The target is the very short patch repair endonuclease from Alphaproteobacteria.

Target sequence: MVDRFSKEVRSKIMASITSKNTRPELAIRKGLHRMGFRYSLHSGRFRGHPDLLLPKYKAAIFIHGCYWHGHGCTETKPASSNKEYWGHKINRNRERDKNNQEAILAAGWRFLVIWECSIRRKGKIVLDEVIMQVAMWLKDNSISAEIYINQSSLIIAPLDLSQSQ

Starting minibinder: DEDDYYYELGKQAYNVLEKLENDDETSPKSKKIAKQLLKAMKKYSPKDFMYFILYGDDDDFDFLLKNN

The predicted pose of the binder on its target:
Amino acid sequence: MVDRFSKEVRSKIMASITSKNTRPELAIRKGLHRMGFRYSLHSGRFRGHPDLLLPKYKAAIFIHGCYWHGHGCTETKPASSNKEYWGHKINRNRERDKNNQEAILAAGWRFLVIWECSIRRKGKIVLDEVIMQVAMWLKDNSISAEIYINQSSLIIAPLDLSQSQ
Amino acid sequence: DEDDYYYELGKQAYNVLEKLENDDETSPKSKKIAKQLLKAMKKYSPKDFMYFILYGDDDDFDFLLKNN
């Protein structure tokens, strides 16, 4: 079922999108690079392939789509169809995310989750604020955290995996 | 603006798929896949469709192809 023609067609869509639109993750990494941070993209060092890896800071950054990773924020709308498929997929993604985050902590690294709700909006002021918070989190050597929007306020909060179980 | 973002991405996906379907140099298998994806775009919102494209793994993509 997985064949080269399916991958080829998908890749052509991705190439067109990249050439014509700035994706949120590209905007974040360009902003960090402009500030002097250096990183690896989609490194295989950890399962889950963090979107950014910054060895100097022992930090892994994930940029998560809120619906796809089950954030549950008020900015997310329910799937329009195939609710059973989506329910099972989201649950698997949440489990995989937890396992990947635990592996990062076990390696002596820390992680930051940037939720799409914090970066999807048009307008540099909102995006620039996210980039600044990421930079501060990196420089302050803060513990693992997540960045999201709550009632129009940008929130950065510690993420404690031990409390979810 | 979330709707605007995914709507724009969907338009770009549509243009790629339409070009592939109509291009004589496109293999018959790639044309079939393009037709399947164009059909899926009728069933899914731009946001849902683009989530499959952007974030789905190979199994998610196969599900998208088969269930439209």

Every structure and outcome here is a computed prediction, not a laboratory measurement.

The first mutant makes two replacements in the starting binder, our initial reference: Y51->I and D57->P. Y51 rests against target Y67 and W68 and hydrogen-bonds to E116, while D57 forms a salt bridge with target K89. Predicted binding is weaker. No reliable bound arrangement emerges, so the contacts cannot explain why.

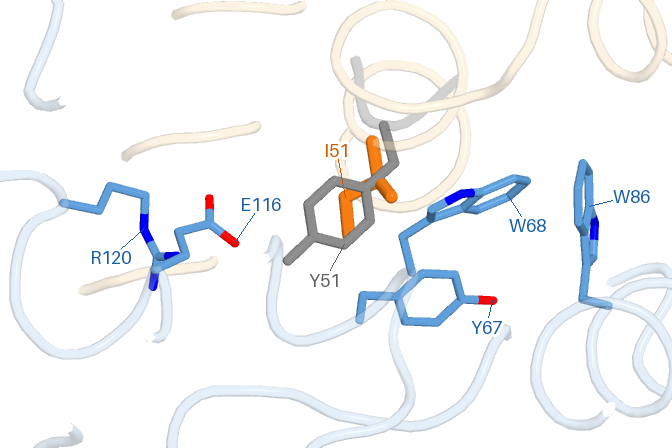
Y51->I near target Y67, W68 and E116, with the old side chain gray, the new one orange and target residues blue. Throughout, dashed lines are the polar contacts of just the one model drawn; the text follows the consensus of the predictions, so the two can differ.

Next come I53->Y and F61->V. Binder I53 touches target I13 and hydrogen-bonds through its backbone to R10; F61 lies against target S6 and R10. The pair is predicted to impair binding. The pose is uncertain, but added bulk at one site or lost bulk at the other may spoil the fit around R10.

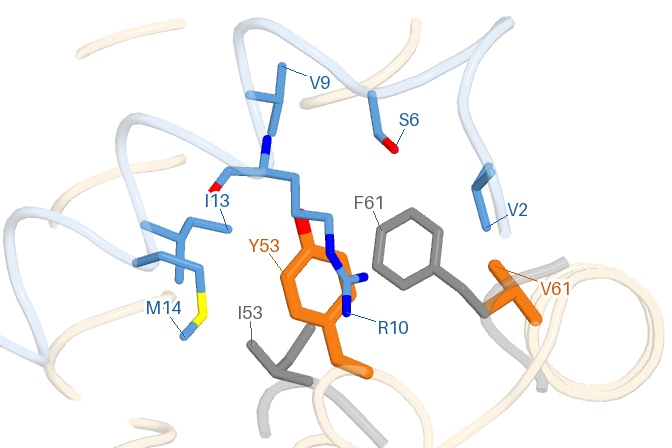
I53->Y and F61->V around target S6, R10 and I13.

I33->M and F52->D alter the binder's contacts with target F5, S6 and V9, and with target Y85 and W86, respectively. Predicted binding is much weaker. There is no dependable pose, though trading a ring for a carboxylate beside aromatic residues is plausibly costly.

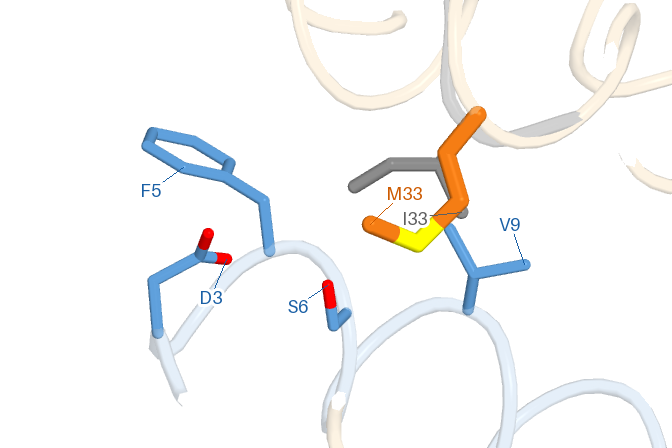
I33->M, laid onto the reference pose, near target F5, S6 and V9.

E2->D shortens a binder residue touching target R120, and I33->V trims the one facing target F5, S6 and V9. The combination is predicted to be neutral and is not kept. D2 only grazes target E75, while V33 retains S6 and V9, apparently enough contact there.

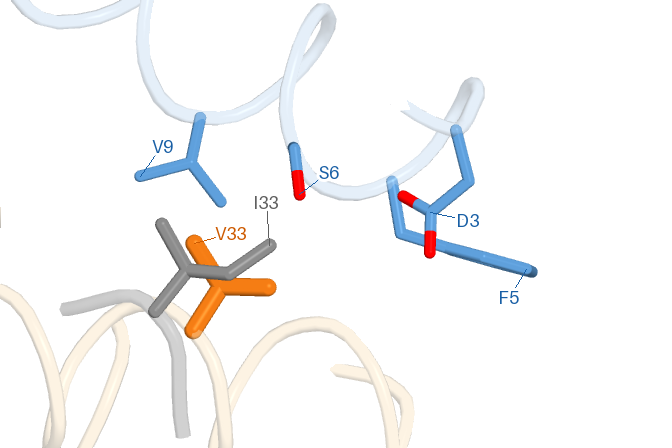
I33->V beside target F5, S6 and V9.

In the binder's fourth helix, D60->E accompanies F63->K. D60 touches target W68, hydrogen-bonds to Y85 and pairs with K89; F63 leans on target N82 and Y85. The mutant is expected to reduce affinity. Its placement is unreliable, but a longer acid may fit poorly, and lysine lacks a flat face to offer Y85.

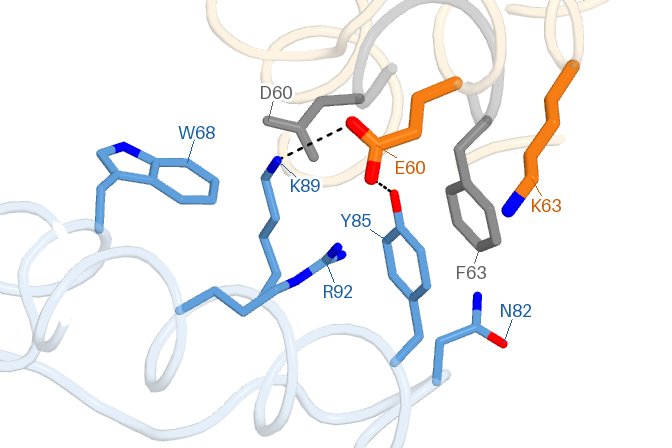
D60->E and F63->K near target N82, Y85 and K89.

I33->V returns, now with D48->Q. I33 contacts target F5, S6 and V9, whereas D48, in the third helix, only brushes target A79, S80 and W86. Predicted binding is stronger, and this becomes the reference. Q48 settles against W86, and binder K47 gains a salt bridge to target E75. Since V33 appeared in a neutral mutant, glutamine is the likelier contributor, perhaps because an uncharged amide sits more comfortably beside tryptophan.

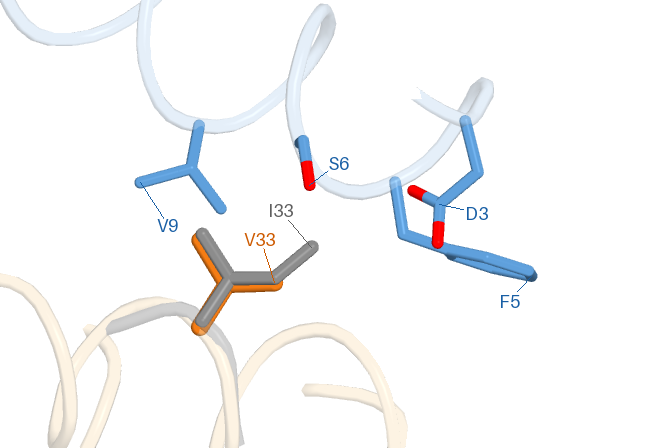
I33->V facing target F5, S6 and V9.

Y5->D and F61->I replace binder rings: Y5 hydrogen-bonds to target R120, and F61 covers target V2, S6 and R10. The result is predicted to be deleterious. D5 hardly reaches R120, I61 loses S6, and binder K47 loses its salt bridge. The smaller side chains probably cover too little surface.

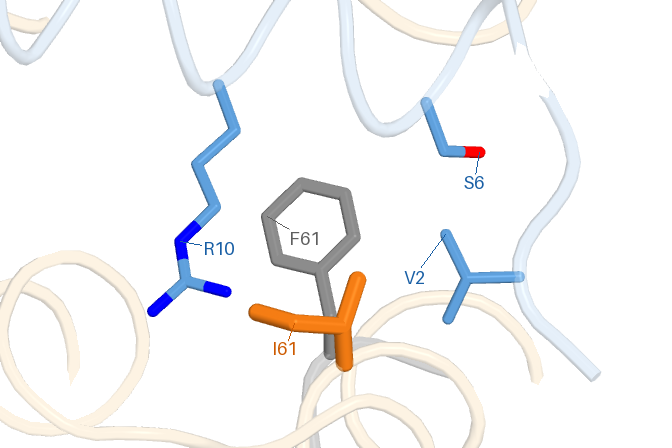
F61->I beside target V2, S6 and R10.

The following mutant combines Q12->I and S30->T. Q12 touches target K20 and hydrogen-bonds to N21; S30 skims target F5, E8 and V9. Predicted binding is essentially unchanged, so the reference stays. I12 meets target S16, I17 and K20, possibly offsetting the lost hydrogen bond, while T30 remains on the fringe.

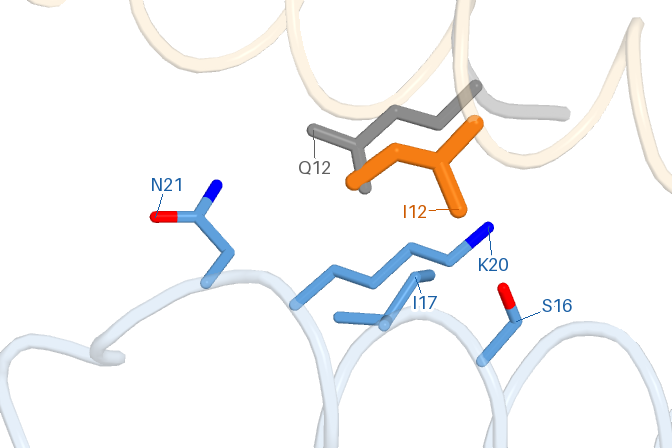
Q12->I among target S16, I17, K20 and N21.

Q12->I, at the contact with target K20 and N21, is then paired with P46->I, at a position with no consistent target contact. Affinity is expected to stay about level, and neither replacement is kept. I12 makes the same trade and I46 finds no steady partner, suggesting that both positions have some latitude.

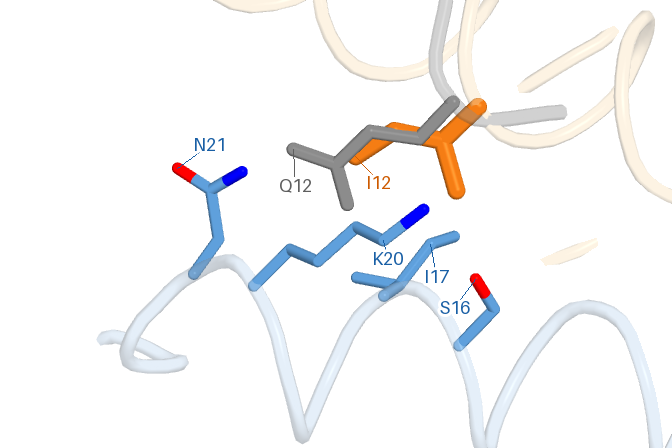
Q12->I with target S16, I17, K20 and N21.

Near the binder's N terminus come D1->E and Y5->Q. D1 has no lasting contact, while Y5 lies along target R120 and hydrogen-bonds to it. Together they are predicted to impair binding. E1 stays unengaged and Q5 preserves both interactions, so local contacts explain little, although binder E2, Y6 and Q12 lose some packing.

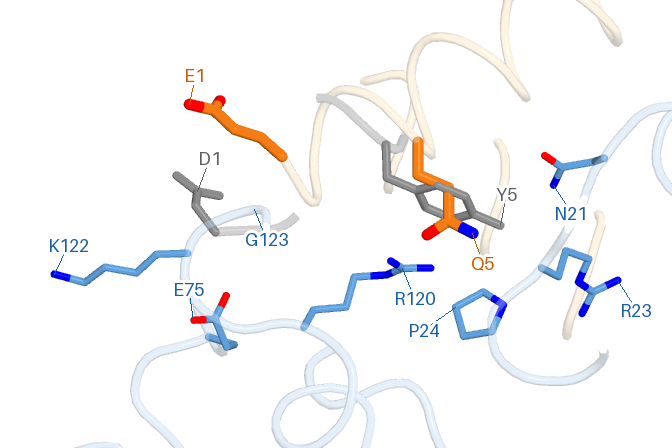
Y5->Q and D1->E near target R120, K122 and G123.

D57->P is now tried with F63->S. In this reference, D57 only brushes target R10 and K89, and F63 rests on target Y85. The replacements are expected to reduce affinity. P57 grazes R10, S63 scarcely reaches Y85, and binder D60 loses its hydrogen bond to Y85. Poorer coverage of that ring or a stiffened loop could be responsible.

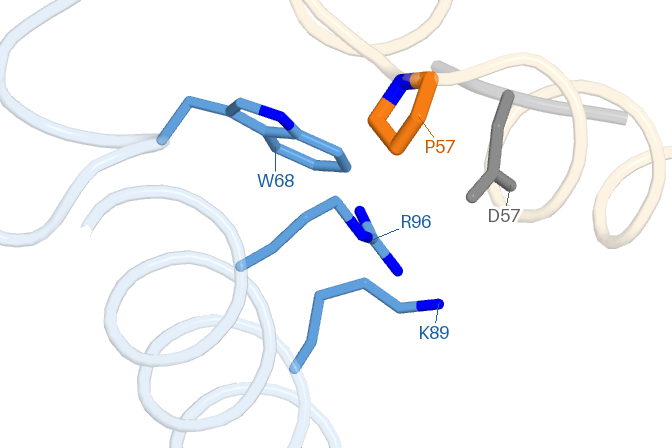
D57->P near target W68, K89 and R96.

Q12->H changes the binder's contact with target K20 and N21, and F63->L its contact with target Y85. Predicted binding is weaker. Both new residues retain those partners, leaving the cause unclear; leucine may match a tyrosine face less well than phenylalanine does.

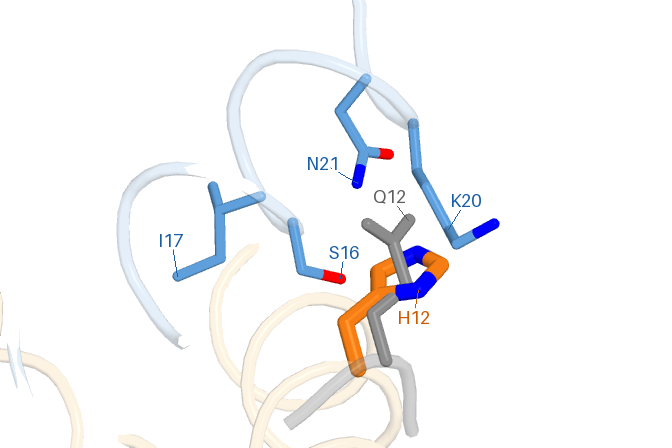
Q12->H beside target K20 and N21.

Two binder valines change in V16->A and V33->L. V16 sits against target K12 and I13, and V33 against target S6 and V9. This mutant is predicted to be deleterious. A16 loses K12, L33 adds target F5, and binder F52 loses its backbone hydrogen bond to target R10. Alanine may leave a gap, or leucine may nudge the helices apart.

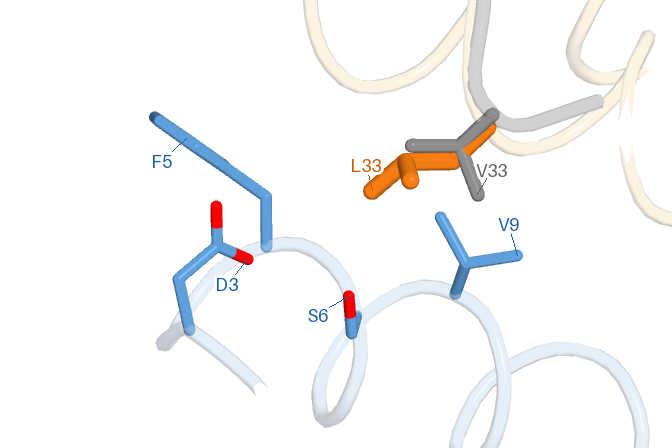
V33->L against target F5, S6 and V9.

With D57->Q and F61->E, the old aspartate lightly touches target R10 and K89, and the old ring spans target V2, S6 and R10. The pair is predicted to impair binding. Q57 merely grazes target R96, as E61 does R10, and binder F52 loses its backbone bond to R10. An opposite charge near arginine seems a poor substitute for aromatic packing here.

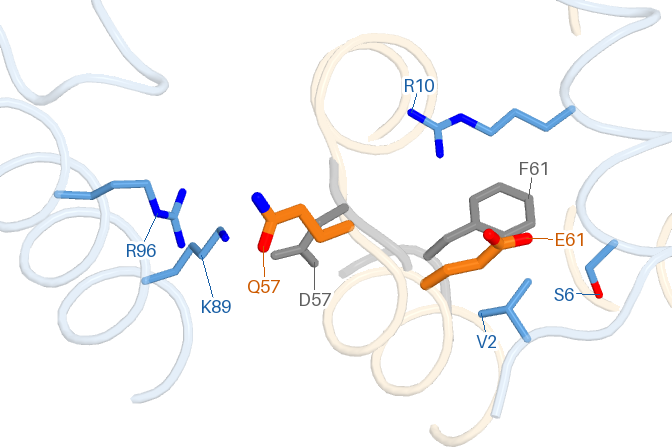
F61->E and D57->Q with target V2, S6, R10, K89 and R96.

Q48->N and L54->F both fall in the binder's third helix, where Q48 touches target W86 and L54 touches target M14. They are expected to reduce affinity. N48 keeps W86 and F54 adds target I17, but binder K47 loses its salt bridge to target E75. Either size change might shift the helix.

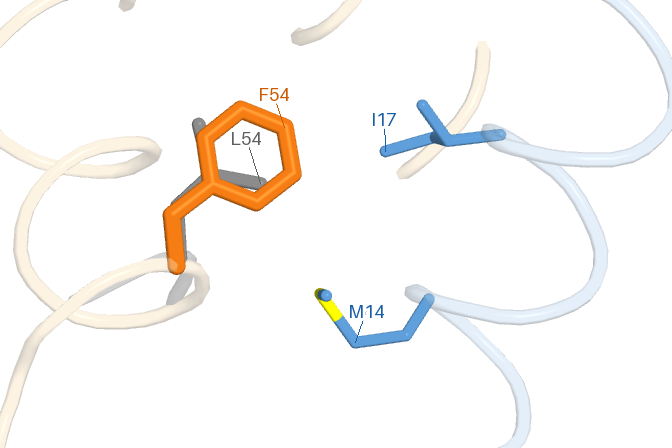
L54->F beside target M14 and I17.

V16->A, facing target K12 and I13, next joins Q48->D, which restores the starting residue beside target W86. Predicted binding is weaker. A16 keeps only glancing contacts; D48 still touches W86, but binder K47's salt bridge disappears. This fits a preference for glutamine at 48, though alanine could also account for the result.

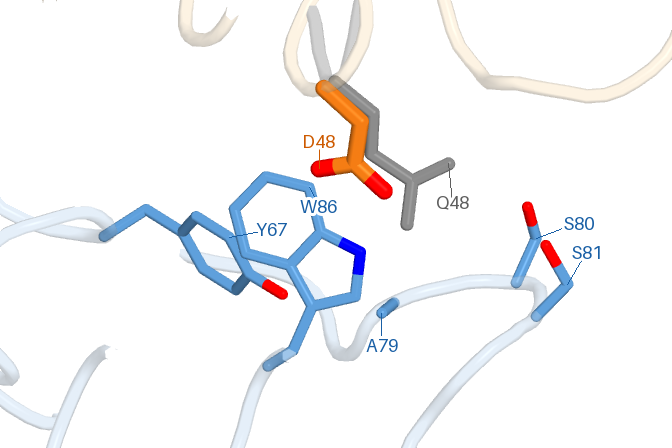
Q48->D near target Y67, A79, S80 and W86.

S30->W and Y51->S enlarge one binder residue and shrink another. S30 skims target F5, E8 and V9; Y51 contacts target Y67 and W68 and hydrogen-bonds to E116. The mutant is predicted to improve binding greatly and becomes the reference. W30 spreads across target F5, E8, V9 and K12 and hydrogen-bonds to E8. S51 keeps only Y67, while binder Y44 gains target S81 and W86. Tryptophan plausibly fills space that serine and threonine could not, and a small residue at 51 may let its neighbors resettle, but neither replacement is tested alone.

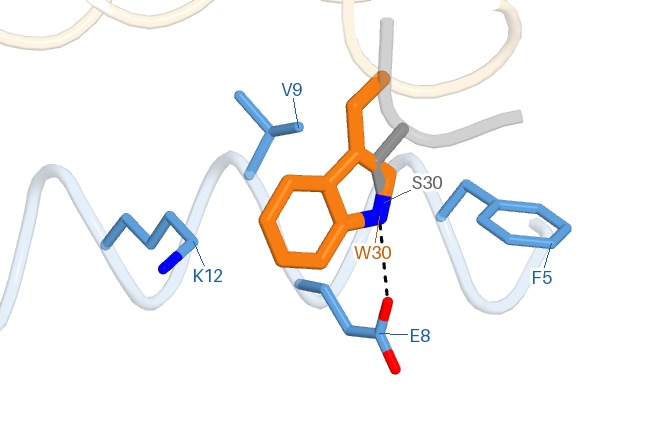
S30->W with target F5, E8, V9 and K12.

That mutant is the best overall, carrying S30->W, I33->V, D48->Q and Y51->S. Its interface is confidently modelled, and predicted binding is much stronger than at the start.

Final sequence: DEDDYYYELGKQAYNVLEKLENDDETSPKWKKVAKQLLKAMKKYSPKQFMSFILYGDDDDFDFLLKNN

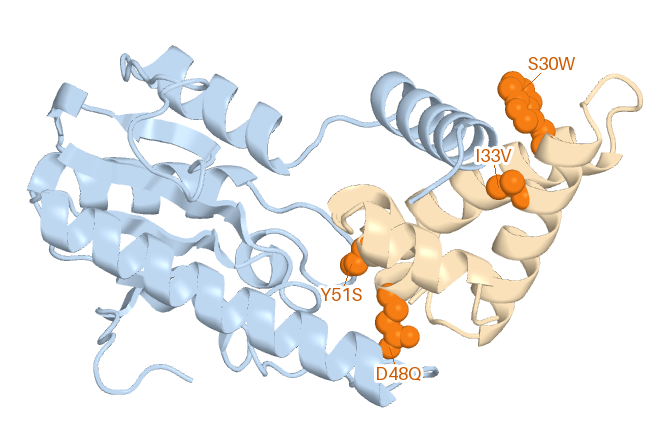
The final complex, with the target pale blue, the binder pale orange and side chains that differ from the start as orange spheres.

The predictions favor broad hydrophobic coverage of the target's N-terminal helix, from F5 to I17. On the binder, that means tryptophan at 30, compact valines at 16 and 33, leucines at 9, 17, 20 and 54, and phenylalanine at 61. Around target Y67, W68, Y85 and W86, they favor binder aromatics at 44, 52, 55 and 63, plus glutamine at 48, which in the final model hydrogen-bonds to target P78 and S80. Binder K47 complements target E75, binder D57 and D60 pair with target K89, and binder Y5 covers target R120. Position 51 can be small, at least alongside W30, and 12 and 46 tolerate isoleucine.

Because replacements come in pairs, individual preferences remain inferences. Still, the predictions argue against removing the binder's rings at 5, 52, 61 or 63, shrinking V16 or Q48, or replacing the aspartates at 57 and 60.